# Editing a minibinder against E. coli glucose-specific EIIA

The target is the PTS system glucose-specific EIIA component from Escherichia coli.

Target sequence: MLHFITAKRQPAQGAPQEKTPEVITPPEQGGICSPMTGEIVPLIHVADTTFASGLLGKGIAILPSVGEVRSPVAGRIASLFATLHAIGIESDDGVEILIHVGIDTVKLDGKFFSAHVNVGDKVNTGDWLISFDIPAIREAGFDLTTPVLISNSDDFTDVLPHGTAQISAGEPLLSIIR

Starting binder: QNYSDVEIFFFLMNVAMKLKDPETSLRKLKKIKELFEERYGDYDDEDSRIFLEKIDEKIEEMKERAKQ

Structure prediction before any mutation:
Amino acid sequence: MLHFITAKRQPAQGAPQEKTPEVITPPEQGGICSPMTGEIVPLIHVADTTFASGLLGKGIAILPSVGEVRSPVAGRIASLFATLHAIGIESDDGVEILIHVGIDTVKLDGKFFSAHVNVGDKVNTGDWLISFDIPAIREAGFDLTTPVLISNSDDFTDVLPHGTAQISAGEPLLSIIR
Amino acid sequence: QNYSDVEIFFFLMNVAMKLKDPETSLRKLKKIKELFEERYGDYDDEDSRIFLEKIDEKIEEMKERAKQ
């Protein structure tokens, strides 16, 4: 009855209602919100075949313009990499999300990254997870293109990106087709 | 001075073990191993050996689950 993928979201998506920027939250439950503000980059264009192949999960990448990672969902922190450049979240409805800030940034050994959460913490959409220093990381010679992967995408029918060239943290990023 | 991002591969291995369909899990585990070997196959560090031992163990475990 209420299981149509787009029936309820179409009126809220792009609705004429003015956006109050009070909270960067998803309009409804079930969506995957952008964890970053920046430029959308198709996953196949990422300069690392580990991510570009899609074998580690369907998804998209973001070239960030703001040095913050915010939770894409309500859920729990499933993993936080020792070098703080990558974080895994499990949503309340069973979606596994991996956010890997930049390419080869493990080599920074945690430099220029700070975490604001711990493994096991409950989070809401928009909660601040990781901060990082964009100018310093670029000066060190690293690509900040950031894969956002649905690690268990094989359990779903599809993962569909919401297409724009620019996105703000908290805006809809991916739809899970169950 | 070669750095492997072994943590991402352990993370993905764990996610693959939780997938609903054992046949899909098995295919995914094999692809994860292939990707790891392609990227880090000439590494001979302790973390790489531990990962390869563990993923082989999980592949065998999933083969048994796929048989019922």

All structures and binding outcomes here are computed predictions, not measurements.

## 1. Y3→K

Does the binder edit Y3→K make binding worse or better?

Prediction: Most likely neither, so the starting design remains the parent, the best design so far. Neither side chain at this loop position holds a steady target contact.

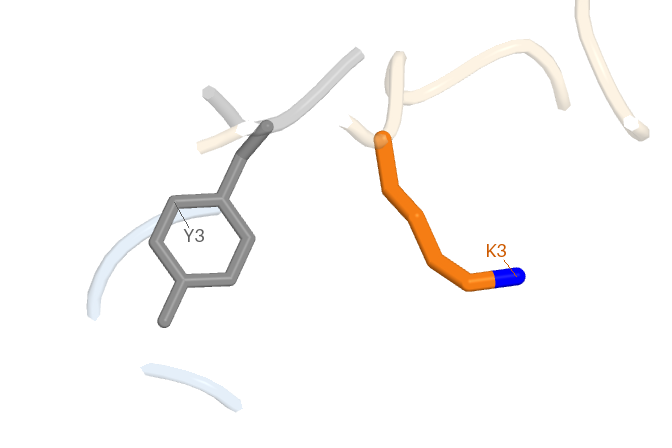
Y3→K, overlaid in the new pose with the old side chain gray and the new orange; target residues, otherwise blue, are too distant to draw. Throughout, dashed lines are the polar contacts of just the one model drawn; the discussion ignores those that don't recur across predictions.

## 2. L12→I/K18→P/K28→I

Does L12→I/K18→P/K28→I lose or gain affinity?

Prediction: It loses a great deal, and the binder docks differently. K18's salt bridge to target E96 disappears, as do K28's bridge to target D154 and hydrogen bond to the target's L55 backbone. Proline may also distort helix 1, though no edit is isolated.

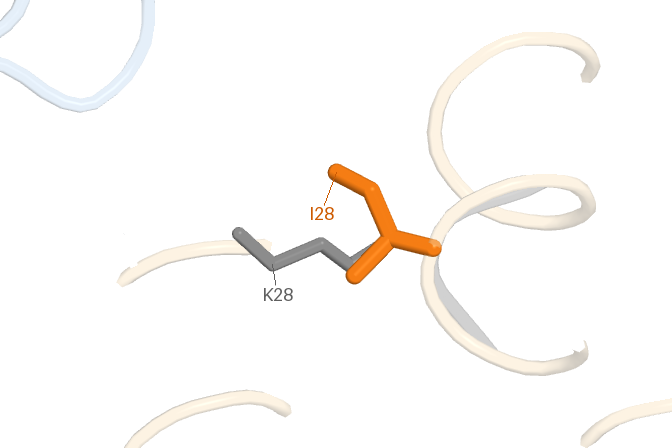
K28→I, overlaid in the new pose, with no target residue nearby.

## 3. Y3→I/D5→R/L19→A

If I introduce Y3→I/D5→R/L19→A, does binding go down?

Prediction: Yes, it drops sharply, and the pose shifts. Alanine gives up L19's packing against target N152, D154 and D155, and its loop neighbour K20 releases target D155. Losing that grip is a plausible cause, although the other edits may contribute.

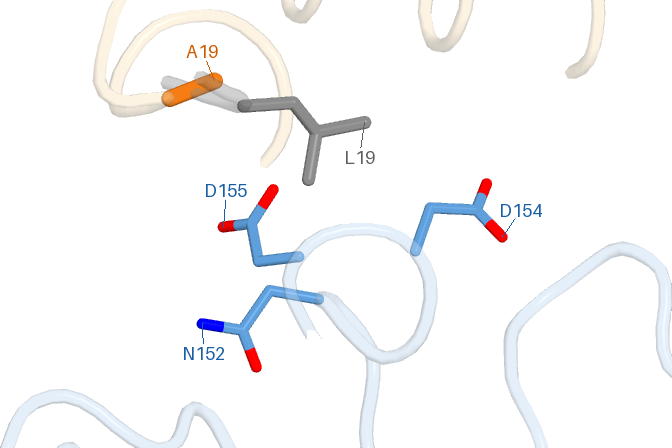
L19→A beside target N152, D154 and D155.

## 4. Y3→F

What is the net effect of Y3→F on binding?

Prediction: Essentially none. Phenylalanine rests against target K107, where tyrosine has no stable contact, but this apparently adds little.

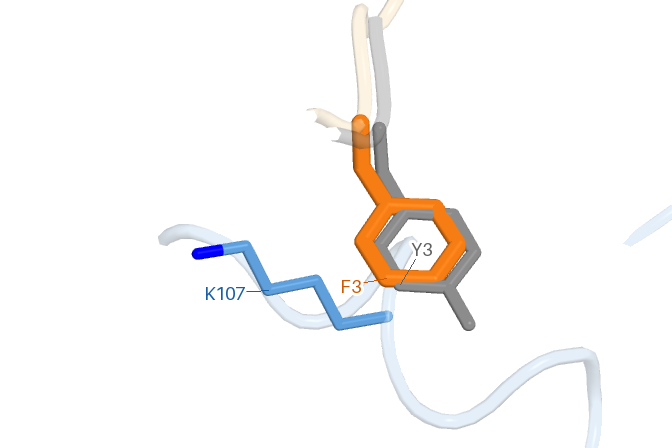
Y3→F beside target K107.

## 5. D5→E/F11→Y/T24→I

Is binding worse or better with D5→E/F11→Y/T24→I?

Prediction: Better, most likely, and this variant becomes the parent. On helix 1, Y11 keeps the ring against target F81 and L98 and adds a hydrogen bond to target S151. The longer E5 settles against target V106, while I24, like threonine, touches target D154. No single edit can take the credit.

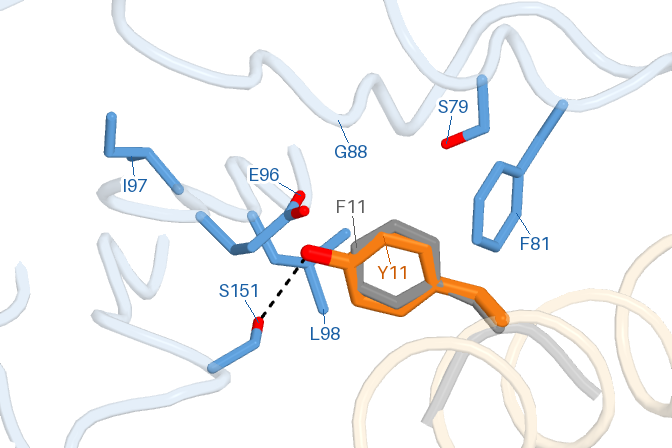
F11→Y among target S79, F81, L98 and S151.

## 6. Y11→E

Does Y11→E lose or gain affinity relative to the new parent?

Prediction: It loses affinity. Glutamate hydrogen-bonds to target S79 but forfeits the ring's contacts with target F81, L98 and S151. Its negative charge also lies near target E96, so repulsion probably compounds the lost packing.

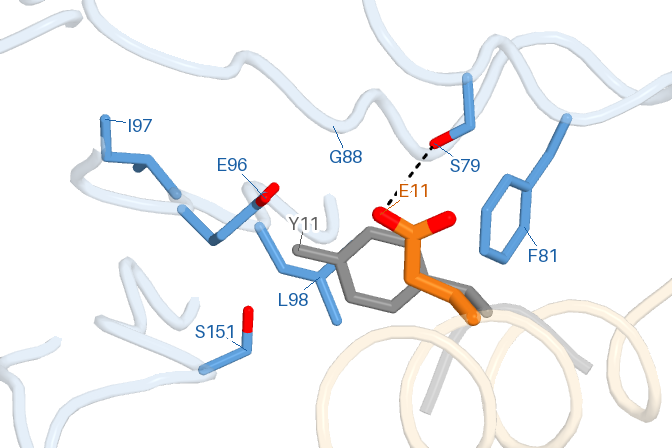
Y11→E among target S79, F81, E96 and L98.

## 7. E7→L/I24→T/L35→Q

If I introduce E7→L/I24→T/L35→Q, does binding fall?

Prediction: No, it holds steady. On helix 1, L7 keeps contact with target F81 but cannot hydrogen-bond to the target's A82 backbone. On helix 2, T24 still meets target D154, and Q35 keeps target L55 while losing T50. New packing by binder F9 and L12 may compensate.

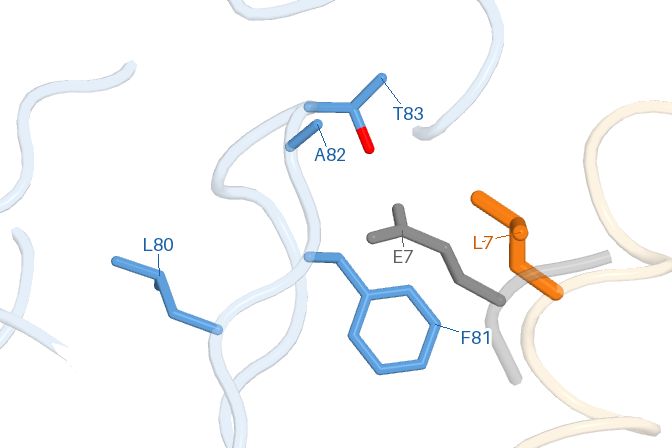
E7→L beside target F81 and A82.

## 8. Q1→R/E7→R/L19→V

What is the net effect of Q1→R/E7→R/L19→V?

Prediction: A net loss in binding. R7 lacks the hydrogen bond to target A82, and the shorter V19 loses target N152, D154 and D155. Binder L12 and V15 shed contacts too. As with alanine, position 19 may be underfilled.

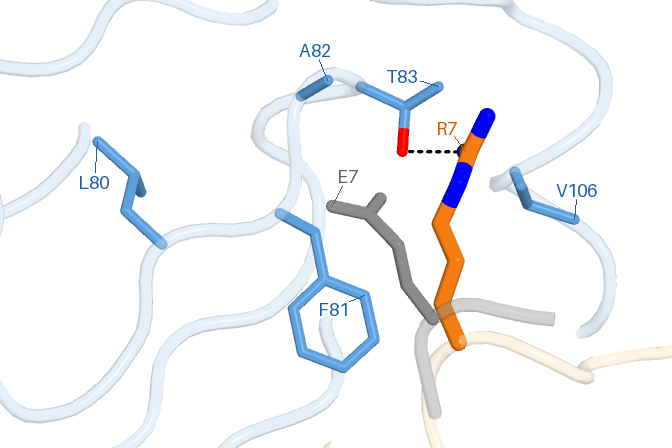
E7→R near target F81, A82 and V106.

## 9. R39→D

Does binding get worse or better with R39→D?

Prediction: Most likely neither. This helix 2 position loses a salt bridge to target D48 and a hydrogen bond to target T50. Since even charge reversal is tolerated, both links appear dispensable.

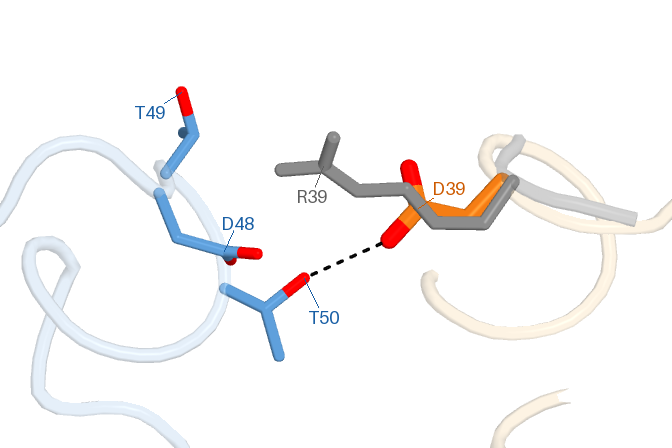
R39→D beside target D48 and T50.

## 10. Q1→D/E5→D/L19→F

Does Q1→D/E5→D/L19→F lose or gain affinity?

Prediction: It loses heavily. F19 retains leucine's partners, and D5 gains a hydrogen bond to target H100, but binder K20 loses its backbone hydrogen bond and packing with target D155. The bulky ring may displace the loop, though the contacts do not clearly explain so large a loss.

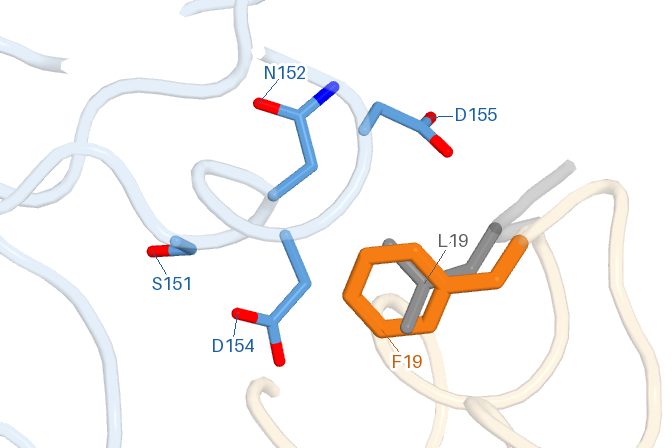
L19→F beside target N152, D154 and D155.

## 11. Y11→M/K31→R/R39→H

With Y11→M/K31→R/R39→H, does binding go down?

Prediction: Yes, it drops. M11 keeps target L98 but loses F81 and S151. R31 preserves contact with target L55, and H39 loses only a seemingly dispensable salt bridge, making tyrosine's removal the likeliest cause.

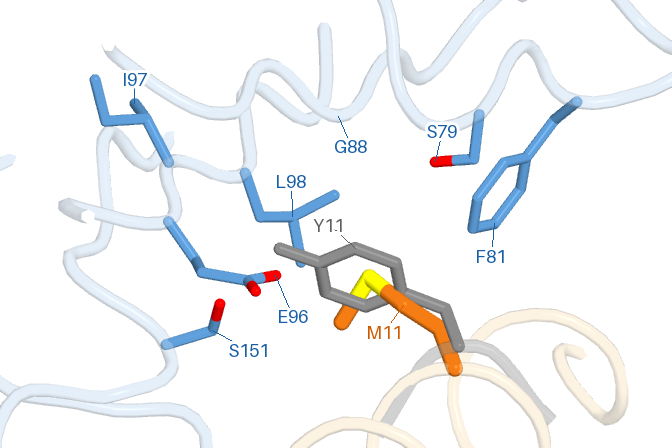
Y11→M among target F81, L98 and S151.

## 12. K20→H/I24→K/R39→N

What does K20→H/I24→K/R39→N do to binding overall?

Prediction: It has no net effect. H20 keeps the hydrogen bond to target D155, presumably because it comes from the binder's backbone. K24 adds a hydrogen bond to the target's D154 backbone, while N39 keeps target T50 but loses D48.

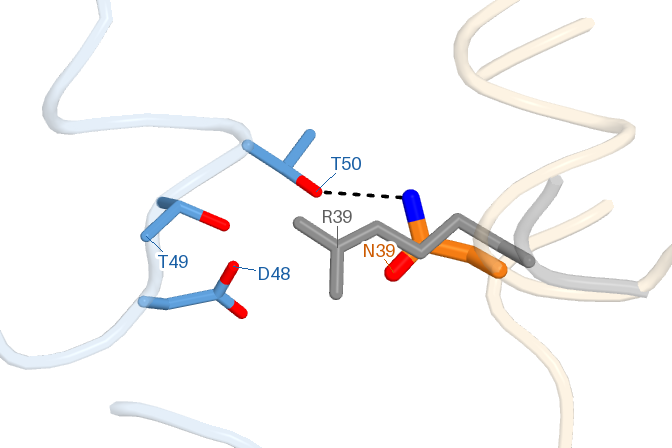
R39→N beside target D48 and T50.

## 13. Q1→H/Y11→L/L12→F

Does Q1→H/Y11→L/L12→F bind worse or better than the parent?

Prediction: Most likely neither. L11 retains only target F81, but F12 extends beyond target L56 to L98, L149 and S151. The new ring seems to cover surface that tyrosine vacates.

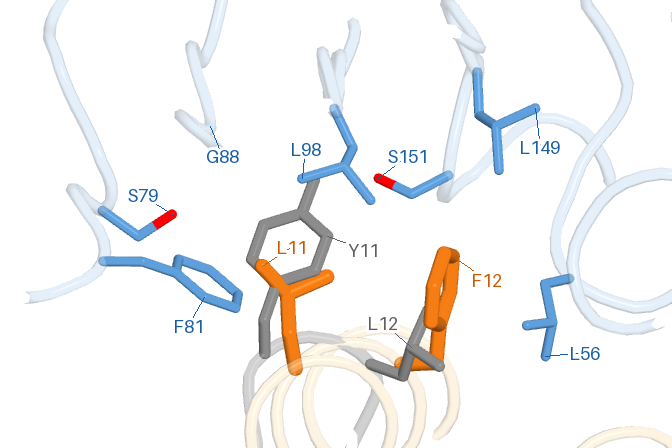
Y11→L/L12→F among target L56, F81, L98, L149 and S151.

## 14. I8→L

Does I8→L lose or gain affinity?

Prediction: It gains affinity and becomes the parent. On helix 1, L8 keeps target F51 and F81 but loses L98, while binder Y11 picks up target S79 and binder K28 picks up target L56. Leucine's different branching and greater helix preference may seat the helix better.

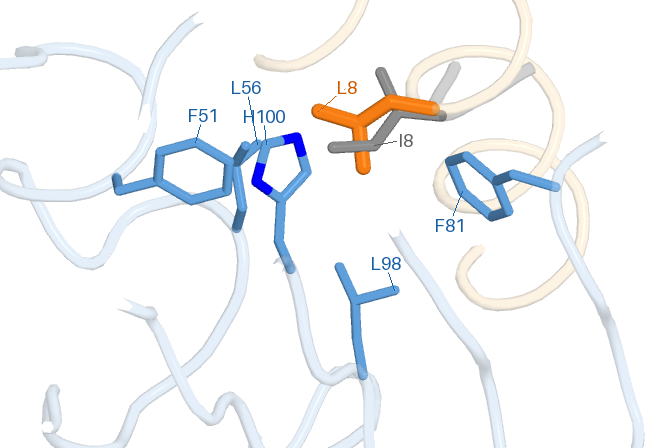
I8→L among target F51, F81 and L98.

## 15. K67→A

If I introduce K67→A, does binding go down?

Prediction: No, it holds steady. Neither lysine nor alanine at this helix 3 position makes lasting contact with the target.

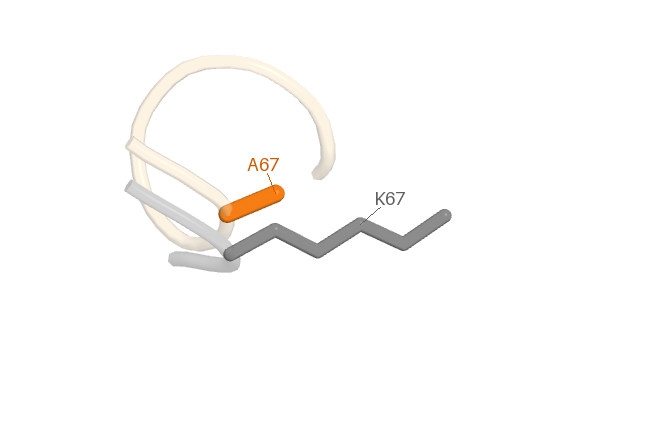
K67→A, with no target residue nearby.

## 16. E5→Y/V15→N/K28→L

What is the net effect of E5→Y/V15→N/K28→L?

Prediction: A large loss in binding. Y5 lacks the hydrogen bonds that E5 makes to target H85 and H100 in this parent. N15 hydrogen-bonds to target S151 but loses E96 and N152. L28 touches target L55 yet cannot replace lysine's hydrogen bond there or its salt bridge to target D154. Any of these losses could matter.

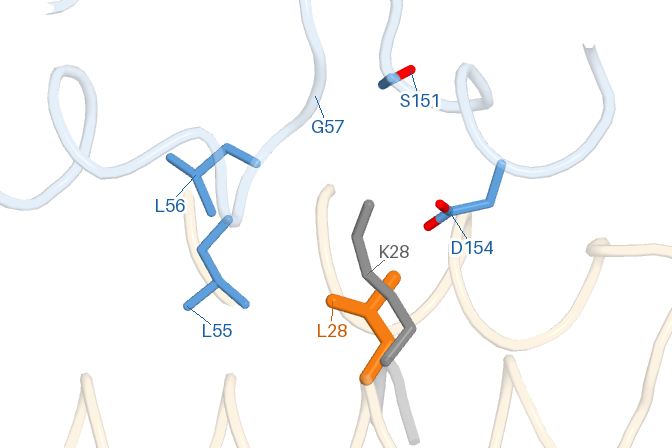
K28→L near target L55, L56 and D154.

## 17. S4→P/V15→I/K31→L

Is binding worse or better with S4→P/V15→I/K31→L?

Prediction: Most likely neither, so the parent stays. I15 keeps valine's contacts with target E96, S151 and N152, and L31 replaces lysine against target L55. P4 loses only a glancing contact with target V106.

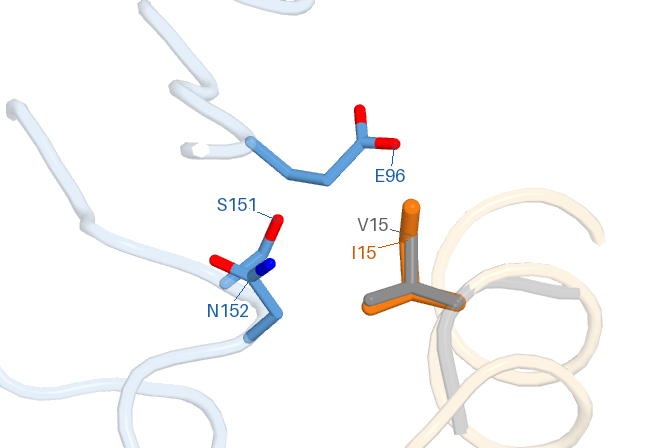
V15→I beside target E96, S151 and N152.

## What this target wants from a binder

The best design carries D5→E/I8→L/F11→Y/T24→I. It is predicted to bind far better than the start, with a confidently modelled interface.

Final binder: QNYSEVELFFYLMNVAMKLKDPEISLRKLKKIKELFEERYGDYDDEDSRIFLEKIDEKIEEMKERAKQ

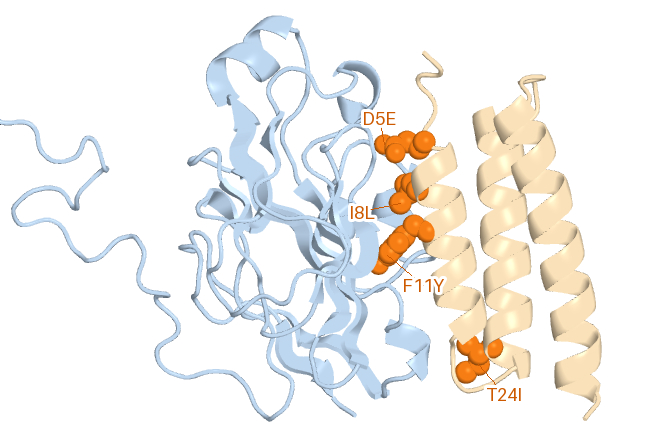
The final complex, with the target pale blue, the binder pale orange and the changed side chains as orange spheres.

The predictions favor a hydrophobic helix 1 face against target F51, L56, F81 and L98. That means leucine at binder position 8 and tyrosine at 11, which also hydrogen-bonds to target S151. Leucine at 11 paired with phenylalanine at 12 appears to be an alternative, and valine or isoleucine suits 15.

Around this core, they favor binder E5 near target H85 and H100, binder K18 and K28 opposite target E96 and D154, and binder L19 in a loop whose backbone holds target D155. These preferences are less certain because they come from combined edits. Binder positions 3, 24, 31, 39 and 67 tolerate the substitutions seen in neutral variants, as does the side chain at 20.

The predictions argue against an acid at 11, removing that ring without compensation, shrinking or enlarging L19, proline at 18, and a nonpolar side chain at 28.